# Interface edits in a minibinder designed against a TipAS domain protein

Target, the TipAS antibiotic-recognition domain-containing protein of *Liquorilactobacillus hordei*: MEKYQQKIKQKIKDLTETKEMLTQFLTGRSLIDVIKLKEPLRSFEEQYDTEAMLRYSKAREQQTYIQNNSKSNADEIKKQLENIFKKIAILSSAQLPTEMGIQNEIDKLYQLLFKIMGCSLKIFAAIGKEYVVDQRFVSFFEKYGVKDYPEYLATAMKYYVEVKGRE

Starting minibinder, 66 residues: MEEAFELLYSLEDRVSHNPELYPVWQRTLDTIKEIEKTEPDEEDAVEVALILVAFFESVIAAIRNE

Backbone model:
């Protein structure tokens, strides 16, 4: 009888914690803090998947470039940039800059900059280096609330270029 | 929008001799022209154009440090 009630109480506690996590997310609190409480770090197998995804994406890069070259829209560009940086910021407390969730967003950033600026992988890495030293970018990235976010981004972009450059 | 164009054109001479950078300058300029044509709302268009110029300036700064 008592043991049964303890199991029910534990399940209520687990559901309450899940509800609190979702509530904090819906009220605009940092998803990074909420994810840290609930999700473990990504496994070594996911790092392998990240490398495979990056190699495969080189073949897809030319198809995406052709589709994207015919369209440019300020509102869409702004939304894509904001979504990419928000999502990386959310994941950054739980993932290393080299993990698949982060690298998938970095790939989106590269594809966007390739579309709107025509930047090469070398130039993409150079842009990442400047996030750390250019005060305009340092100030811009402060709104995401991640400590050393420019350094995190630069590391992620450098790894991306290193992996895609092996092909 | 005039500010973004003025800034980007001011950088042309610095990059016109660089075969890696000049195509990037040209594509950036074309994108800003496309934004001007398709987005009569100045606020978002100007913001994005200035962000693109800042991205391009960061490329120049990175090359200078090499």
């Amino acid at each position: 009888m008592e043991k049964y009630q303890q199991k029910i109480k534990q399940k209520i506690k687990d559901l309450t914690e899940t509800k609190e996590m979702l509530t904090q997310f819906l009220t605009g609190r940092s998803l990074i803090d909420v994810i840290k409480l609930k999700e473990p770090l990504r496994s070594f197998e996911e790092q392998y998947d990240t490398e495979a995804m990056l190699r495969y994406s080189k073949a897809r890069e030319q198809q995406t470039y052709i589709q994207n070259n015919s369209k440019s829209n300020a509102d869409e560009i702004k939304k894509q940039l904001e979504n990419i940086f928000k999502k990386i910021a959310i994941l950054s407390s739980a993932q290393l800059p080299t993990e698949m969730g982060i690298q998938n967003e970095i790939d989106k950033l590269y594809q966007l900059l390739f579309k709107i600026m025509g930047c090469s992988l070398k130039i993409f890495a150079a842009i990442g280096k400047e996030y750390v030293v250019d005060q305009r970018f340092v100030s811009f990235f402060e709104k995401y609330g991640v400590k050393d976010y420019p350094e995190y981004l630069a590391t992620a972009m450098k790894y991306y270029v290193e992996v895609k450059g092996r092909e | 929008m005039e500010e973004a164009f003025e800034l980007l054109y001011s950088l042309e001479d610095r990059v016109s001799h660089n075969p890696e950078l000049y195509p990037v300058w040209q594509r950036t300029l074309d994108t800003i022209k496309e934004i001007e044509k398709t987005e009569p709302d100045e606020e978002d268009a100007v913001e994005v154009a200035l962000i693109l110029v800042a991205f391009f300036e960061s490329v120049i700064a990175a090359i200078r440090n090499e």

The site was largely helical. Its hydrophobic center included target Leu81, Leu113, Ile116, Met117, Ile127 and Phe137, bordered by target Asp75 and Lys78 at one end and target Lys122, Glu130 and Arg136 toward the other. The binder met it with helices 2 and 3 and the adjoining loops.

All structures and effects on binding were computed rather than measured. Each mutant was compared with the working design, the best one at that point. Residues belong to the binder unless marked as the target's.

## The interhelical loop and its flanking helices

Glu39Leu/Glu57Trp was evaluated for its effect on binding, and the prediction was unfavorable. Loop residue Glu39 had rested against target Ala74, and Glu57 in helix 3 had formed a salt bridge with target Arg136. Losing that charge pair may have mattered, but the mutant could not be placed reliably on the target.

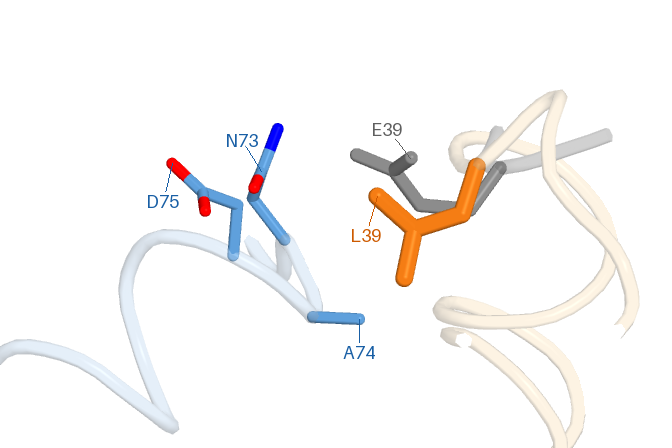
Glu39Leu overlaid on the earlier pose near target Asn73, Ala74 and Asp75, with the old side chain gray, the new one orange and target residues blue. Each close-up shows one of several predicted models, with close polar atoms joined by dashes; the text counts only contacts that most of the models share.

There was reason to expect that Thr38Val/Ala45Leu weakened binding. Thr38 in helix 2 and Ala45 in helix 3 had only grazed target Ser72 and Ala74, respectively. Both edits made the rim more hydrophobic, but these slight contacts did not explain the result, and no dependable complex emerged.

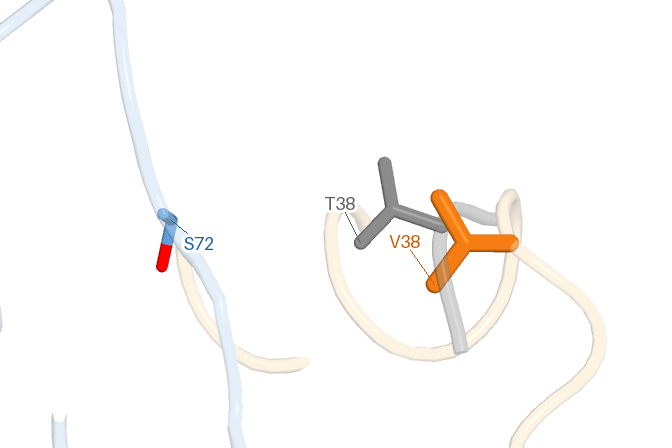
Thr38Val overlaid on the earlier pose, beside target Ser72.

The Thr31Val/Ser58Lys mutant, built from the working design, was predicted to be the weaker binder. Thr31 in helix 2 had packed against target Ile116 and hydrogen-bonded to its backbone, while Ser58 in helix 3 had touched target Glu130. Valine resembles threonine in shape but lacks its hydroxyl, a possible cost, although the mutant's placement was uncertain.

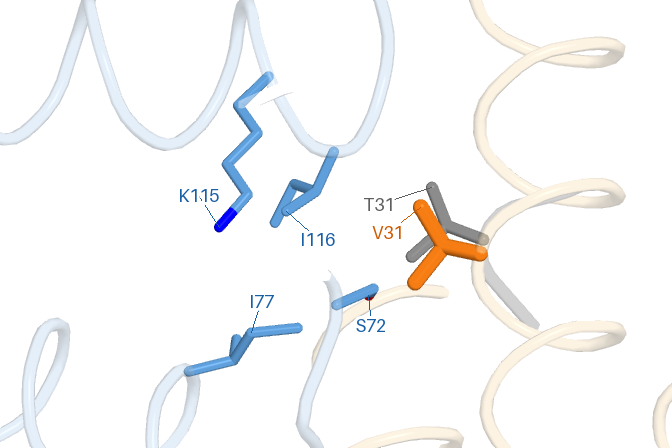
Thr31Val overlaid on the earlier pose, near target Lys115 and Ile116.

Versus the working design, Asp44Tyr/Val48Arg/Leu52Asp/Ala62Asn was modelled as probably the weaker binder. Along helix 3, Asp44 had paired with target Lys78, and Ala62 had contacted target Ala126 and Glu130. Val48 had nestled against target Ala74, Ile77 and Lys78, and Leu52 against target Ile116 and Met117. No reliable pose was found, perhaps because charges had entered these last two, largely nonpolar, sites.

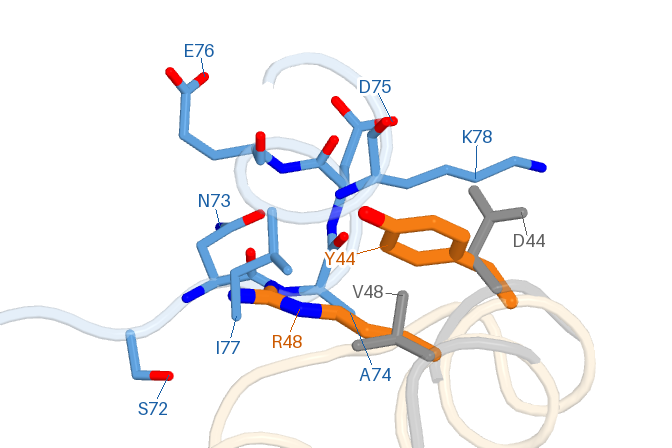
Asp44Tyr/Val48Arg overlaid on the earlier pose, with target Ala74, Asp75, Ile77 and Lys78.

For Glu39Gln/Asp44Asn/Ile51Phe, the predicted call was enhanced binding, and it became the working design. Asp44 had paired with target Lys78 but also sat near the like charge of target Asp75; neutral Asn44 hydrogen-bonded to both. Gln39 kept the contact with target Ala74 and added hydrogen bonds to its backbone and to target Asp75. In helix 3, Phe51 packed against target Leu81, which isoleucine had scarcely reached. Reduced repulsion and fuller packing may both have helped. The pose also shifted, bringing Phe55 against target Ile127.

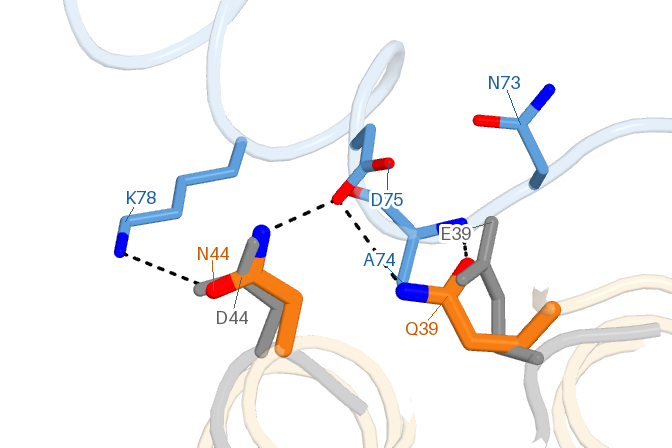
Asp44Asn/Glu39Gln with target Asn73, Ala74, Asp75 and Lys78.

## The hydrophobic center and its borders

Thr38Glu/Phe51Ile/Glu57Lys/Ala62Lys was evaluated next, and the prediction was strongly unfavorable. Thr38 had bonded to the backbone of target Ser72, Phe51 had covered target Leu81, and Ala62 had met target Ala126 and Glu130. The mutant had no trustworthy pose. Replacing Glu57, the partner of target Arg136, with a positive charge was one of several plausible causes.

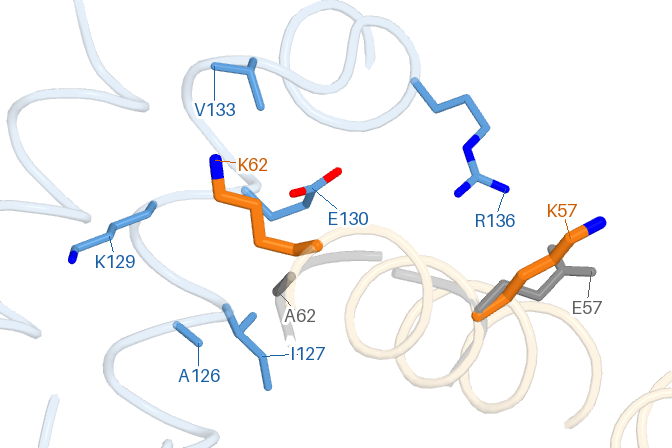
Ala62Lys/Glu57Lys overlaid on the earlier pose, with target Ala126, Lys129, Glu130 and Arg136.

Thr28Ser/Thr31Ser was expected to make binding much weaker. In helix 2, Thr28 had brushed target Ile116 and Met117, while Thr31 had both packed against and hydrogen-bonded to target Ile116. Serine retains the hydroxyl, so the absence of a credible complex suggested that one or both threonine methyl groups mattered, at the interface or within the binder.

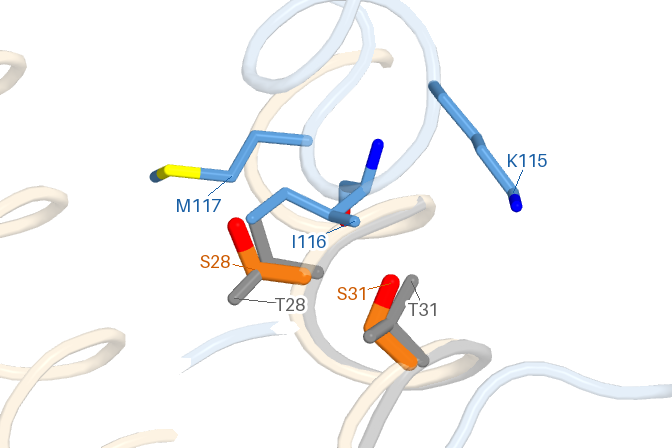
Thr28Ser/Thr31Ser overlaid on the earlier pose, with target Lys115, Ile116 and Met117.

Built from the same design, Gln39Trp/Phe55Lys/Ala62Val was predicted to be by far the weaker binder. Its placement was unresolved. Phe55 in helix 3 had sat among target Leu113, Met117, Ile127, Tyr131 and Phe137, where burying lysine would probably be costly. The edits also removed the Gln39 amide that bonded to target Ala74 and Asp75, and enlarged the residue facing target Ala126.

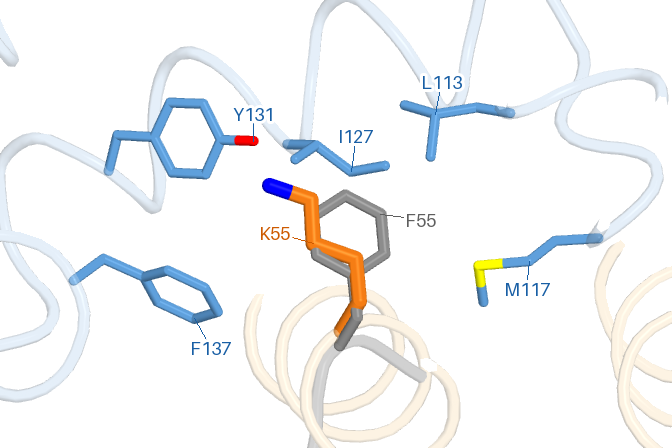
Phe55Lys overlaid on the earlier pose, among target Leu113, Met117, Ile127, Tyr131 and Phe137.

Versus the working design, Gln39Thr/Glu47Asn/Phe55Arg/Val59Tyr was computed to be a much weaker binder. The new contacts could not be trusted, but a charge again replaced the pocket-filling Phe55. The mutant also gave up the Gln39 amide and the salt bridge from Glu47 to target Lys78, and put a bulky ring where Val59 had fitted against target Ile123 and Ile127. Any of these could have contributed.

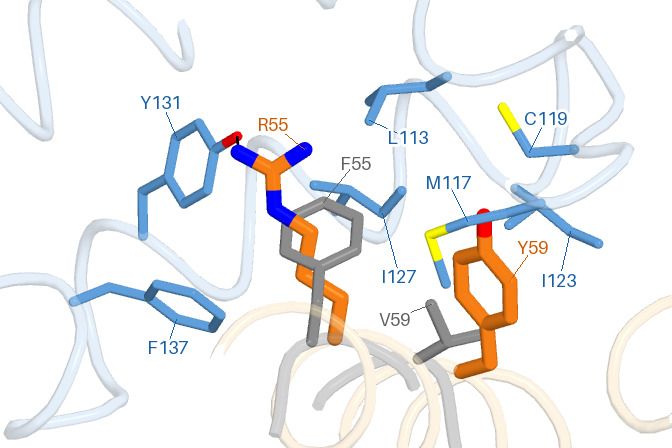
Phe55Arg/Val59Tyr with target Met117, Ile123, Ile127 and Phe137.

For Ala54Ile/Phe56Met, the predicted call was essentially unchanged binding, and the edits were not kept. In a shifted pose, Ile54 packed against target Phe137, whereas alanine had only skimmed target Arg136. Met56 lost most of the contact that phenylalanine had made with target Met117. The gain and loss along helix 3 may have offset each other.

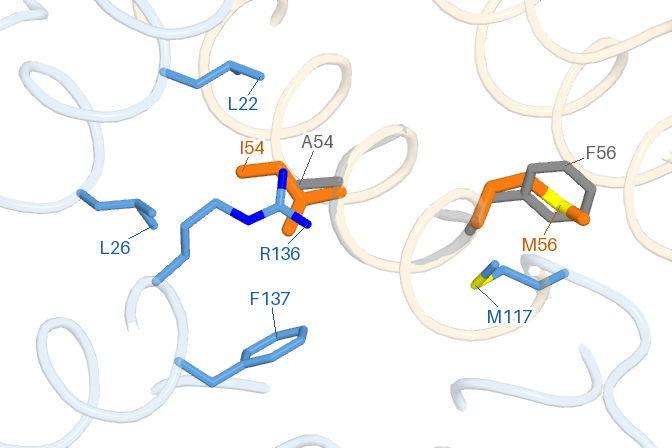
Ala54Ile/Phe56Met near target Met117, Arg136 and Phe137, with the old binder overlaid on the new pose.

Evaluation of Gln39Val/Leu52Tyr/Ala61Asn gave a strongly unfavorable prediction. Valine could not reproduce the side-chain hydrogen bonds of Gln39, and tyrosine may have been too large for the place Leu52 held against target Ile116 and Met117. Ala61 had made only marginal contact with target Glu130. Without a reliable pose, the cause remained open.

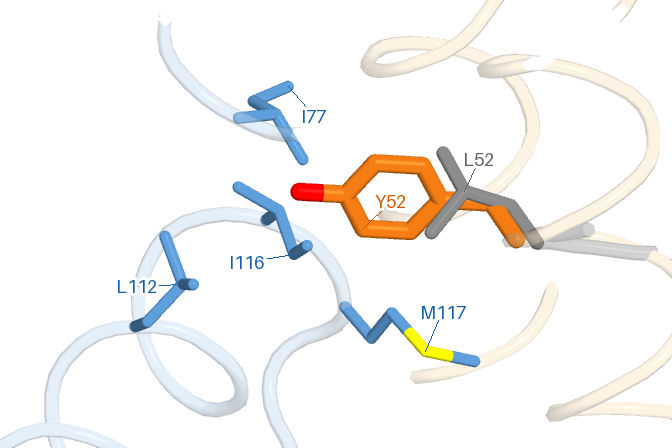
Leu52Tyr overlaid on the earlier pose, with target Ile77, Leu112, Ile116 and Met117.

There was reason to expect that Phe55Leu/Ala62Gln made binding much stronger, and it became the working design. Leu55 touched less of the pocket than phenylalanine had, retaining target Met117 and Phe137. Where Ala62 had simply packed, Gln62 hydrogen-bonded to target Glu130 and lay against target Ala126 and Lys129. The binder shifted, bringing Val24 to target Ile123 and Val59 to target Ala126, while Phe56 left target Met117. The new bond, the altered seating or both could account for the gain.

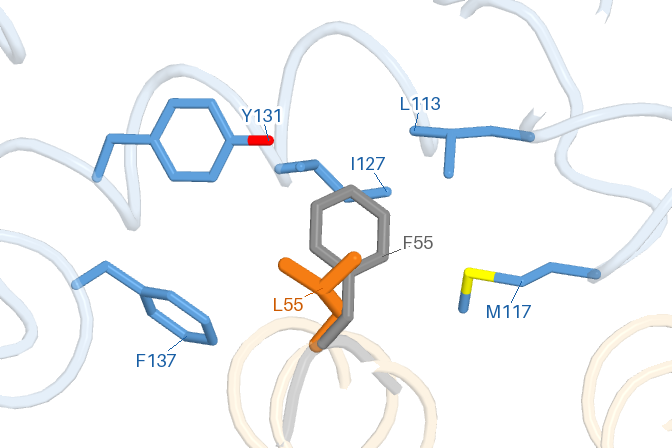
Phe55Leu among target Leu113, Met117, Ile127, Tyr131 and Phe137, with the old binder overlaid on the new pose.

## The polar rim and the surface around target Met117

Built on that design, Arg27Asn/Glu34Asn/Leu52Ile/Glu66Ser was predicted to be the stronger binder and was carried forward. The pose moved again. In helix 2, Asn27 bonded to the backbone of target Met117, where arginine had reached that of target Lys115. Asn34 kept the bond to the backbone of target Ser72 but now leaned on target Lys71. Ile52 preserved the packing against target Ile116 and Met117. Terminal Ser66 hydrogen-bonded to target Lys122, whereas glutamate had lacked a steady partner. Short polar side chains may have suited this rim, though no edit was isolated.

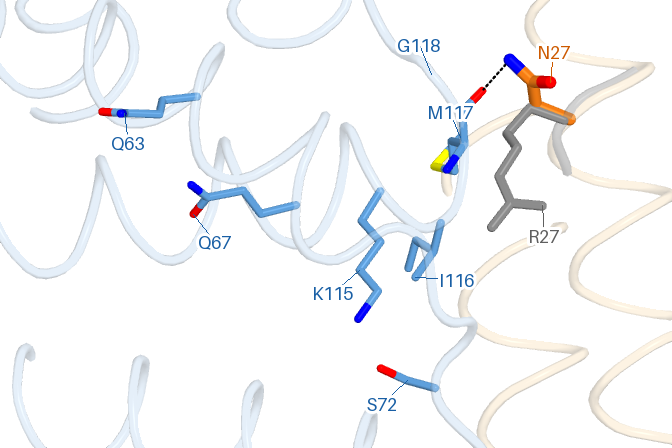
Arg27Asn with target Lys115, Ile116, Met117 and Gly118.

Versus the updated design, Gln39Ser/Leu55Met was modelled as probably the stronger binder, and it was adopted. Met55 kept leucine's contacts with target Met117, Tyr131 and Phe137 and also reached target Leu113 and Ile127, suggesting that a flexible nonpolar chain fitted the pocket well. Ser39 traded glutamine's bonds to target Asp75 for one to the backbone of target Ala74, and nearby Ile35 met target Ile77. Either edit could have supplied the benefit.

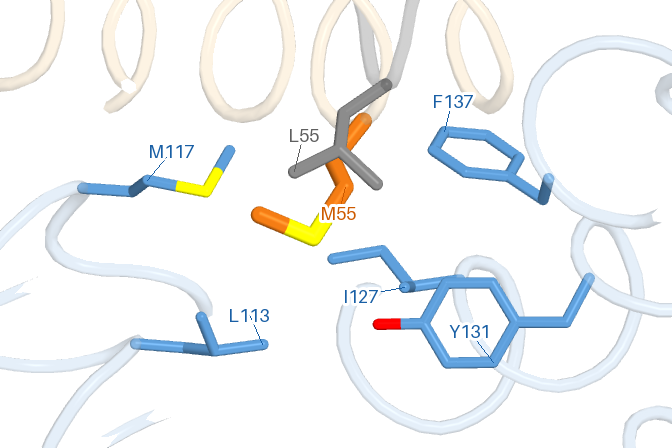
Leu55Met among target Leu113, Met117, Ile127, Tyr131 and Phe137.

For Phe56Ile/Ser58Tyr, the predicted call was greatly reduced binding. Tyr58 kept serine's contact with target Glu130 and added target Val133, but positions 56 and 52 both lost their packing against target Met117. Gln62 also lost its contact with target Ala126 and its bond to target Glu130, perhaps because the tyrosine, a helical turn away, crowded it.

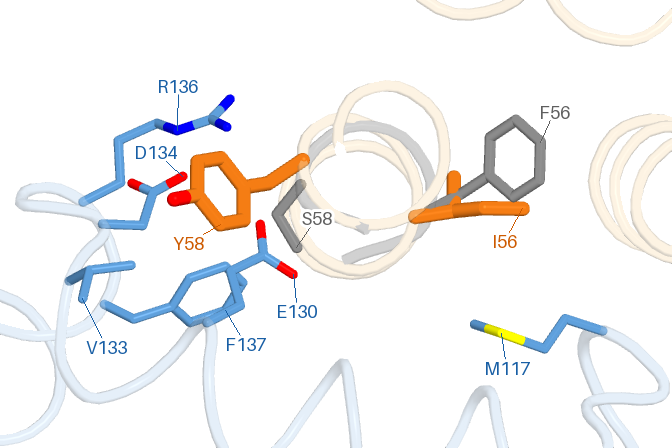
Ser58Tyr/Phe56Ile with target Met117, Glu130 and Val133.

Asn27Ala/Asn34Tyr was evaluated, and the prediction was about neutral, leaving the working design unchanged. The hydrogen bonds to the target backbone disappeared, but Ala27 still touched target Met117, and Tyr34 lay against target Lys71 and Ser72. Ile52 and Phe56 also lost their packing against target Met117. These interactions seemed either dispensable or compensated by the new packing.

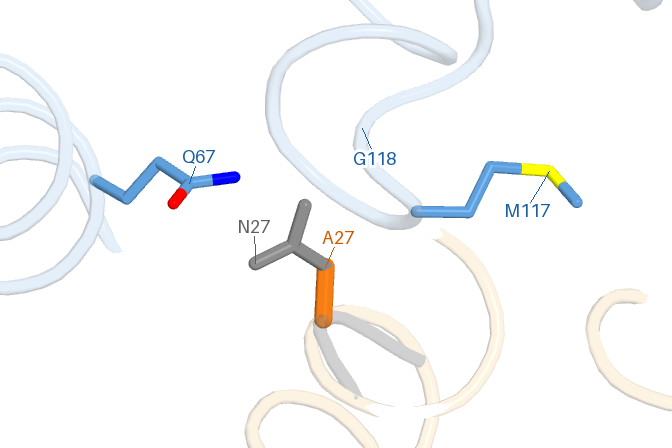
Asn27Ala near target Gln67, Met117 and Gly118, with the old binder overlaid on the new pose.

Glu20Phe/Ala45Lys was expected to make binding much weaker. Loop residue Glu20 had formed a salt bridge with target Lys122, whereas Phe20 contacted target Leu31 instead. Ile63 parted from target Lys122 and Ile123, and Met55 from target Tyr131. Lys45, like alanine, hardly met target Ala74. The lost charge pair was a plausible cause, although a cost from Lys45 could not be excluded.

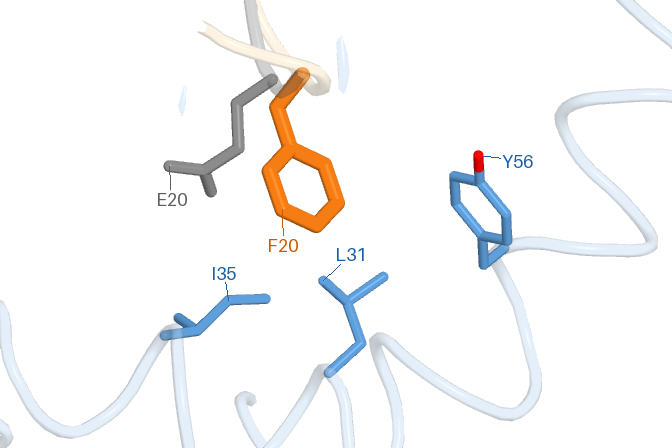
Glu20Phe near target Leu31, Ile35 and Tyr56, with the old binder overlaid on the new pose.

## The whole interface

The best design was the one reached with Gln39Ser/Leu55Met: MEEAFELLYSLEDRVSHNPELYPVWQNTLDTIKNIEKTSPDEENAVEVALFIVAMFESVIAQIRNS

It differed from the start by Arg27Asn/Glu34Asn/Glu39Ser/Asp44Asn/Ile51Phe/Leu52Ile/Phe55Met/Ala62Gln/Glu66Ser. It was predicted to bind far better than the starting design, and its interface was modelled with confidence.

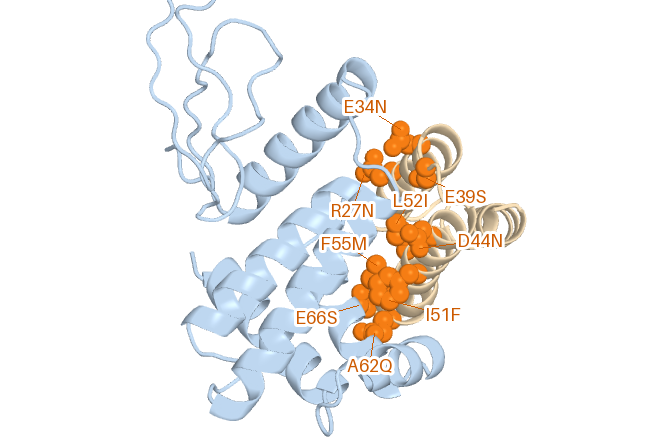
The final complex, with the target pale blue, the binder pale orange and side chains that differ from the start as orange spheres.

The predictions favored a nonpolar face on helix 3, made of Val48, Phe51, Ile52, Met55, Phe56 and Val59. Position 55 occupied the pocket lined by target Met117 and Phe137, where leucine and methionine each appeared in improved mutants. On helix 2, the favored designs kept Thr28 and Thr31 beside target Ile116, while positions 27 and 34 tolerated quite different side chains.

Around that center, the predictions favored neutral hydrogen-bonding residues: serine or glutamine at 39 and asparagine at 44 near target Ala74, Asp75 and Lys78, glutamine at 62 for target Glu130, and serine at 66 for target Lys122. They also favored keeping Glu20, Glu47 and Glu57 opposite target Lys122, Lys78 and Arg136, respectively.

Because edits were made in groups, these preferences remained inferences. With that limit, the predictions argued against charges at 48, 52 or 55, tyrosine at 52, 58 or 59, hydrophobic residues at 39, larger side chains at 45, and removal of the glutamates that paired with the target's basic rim.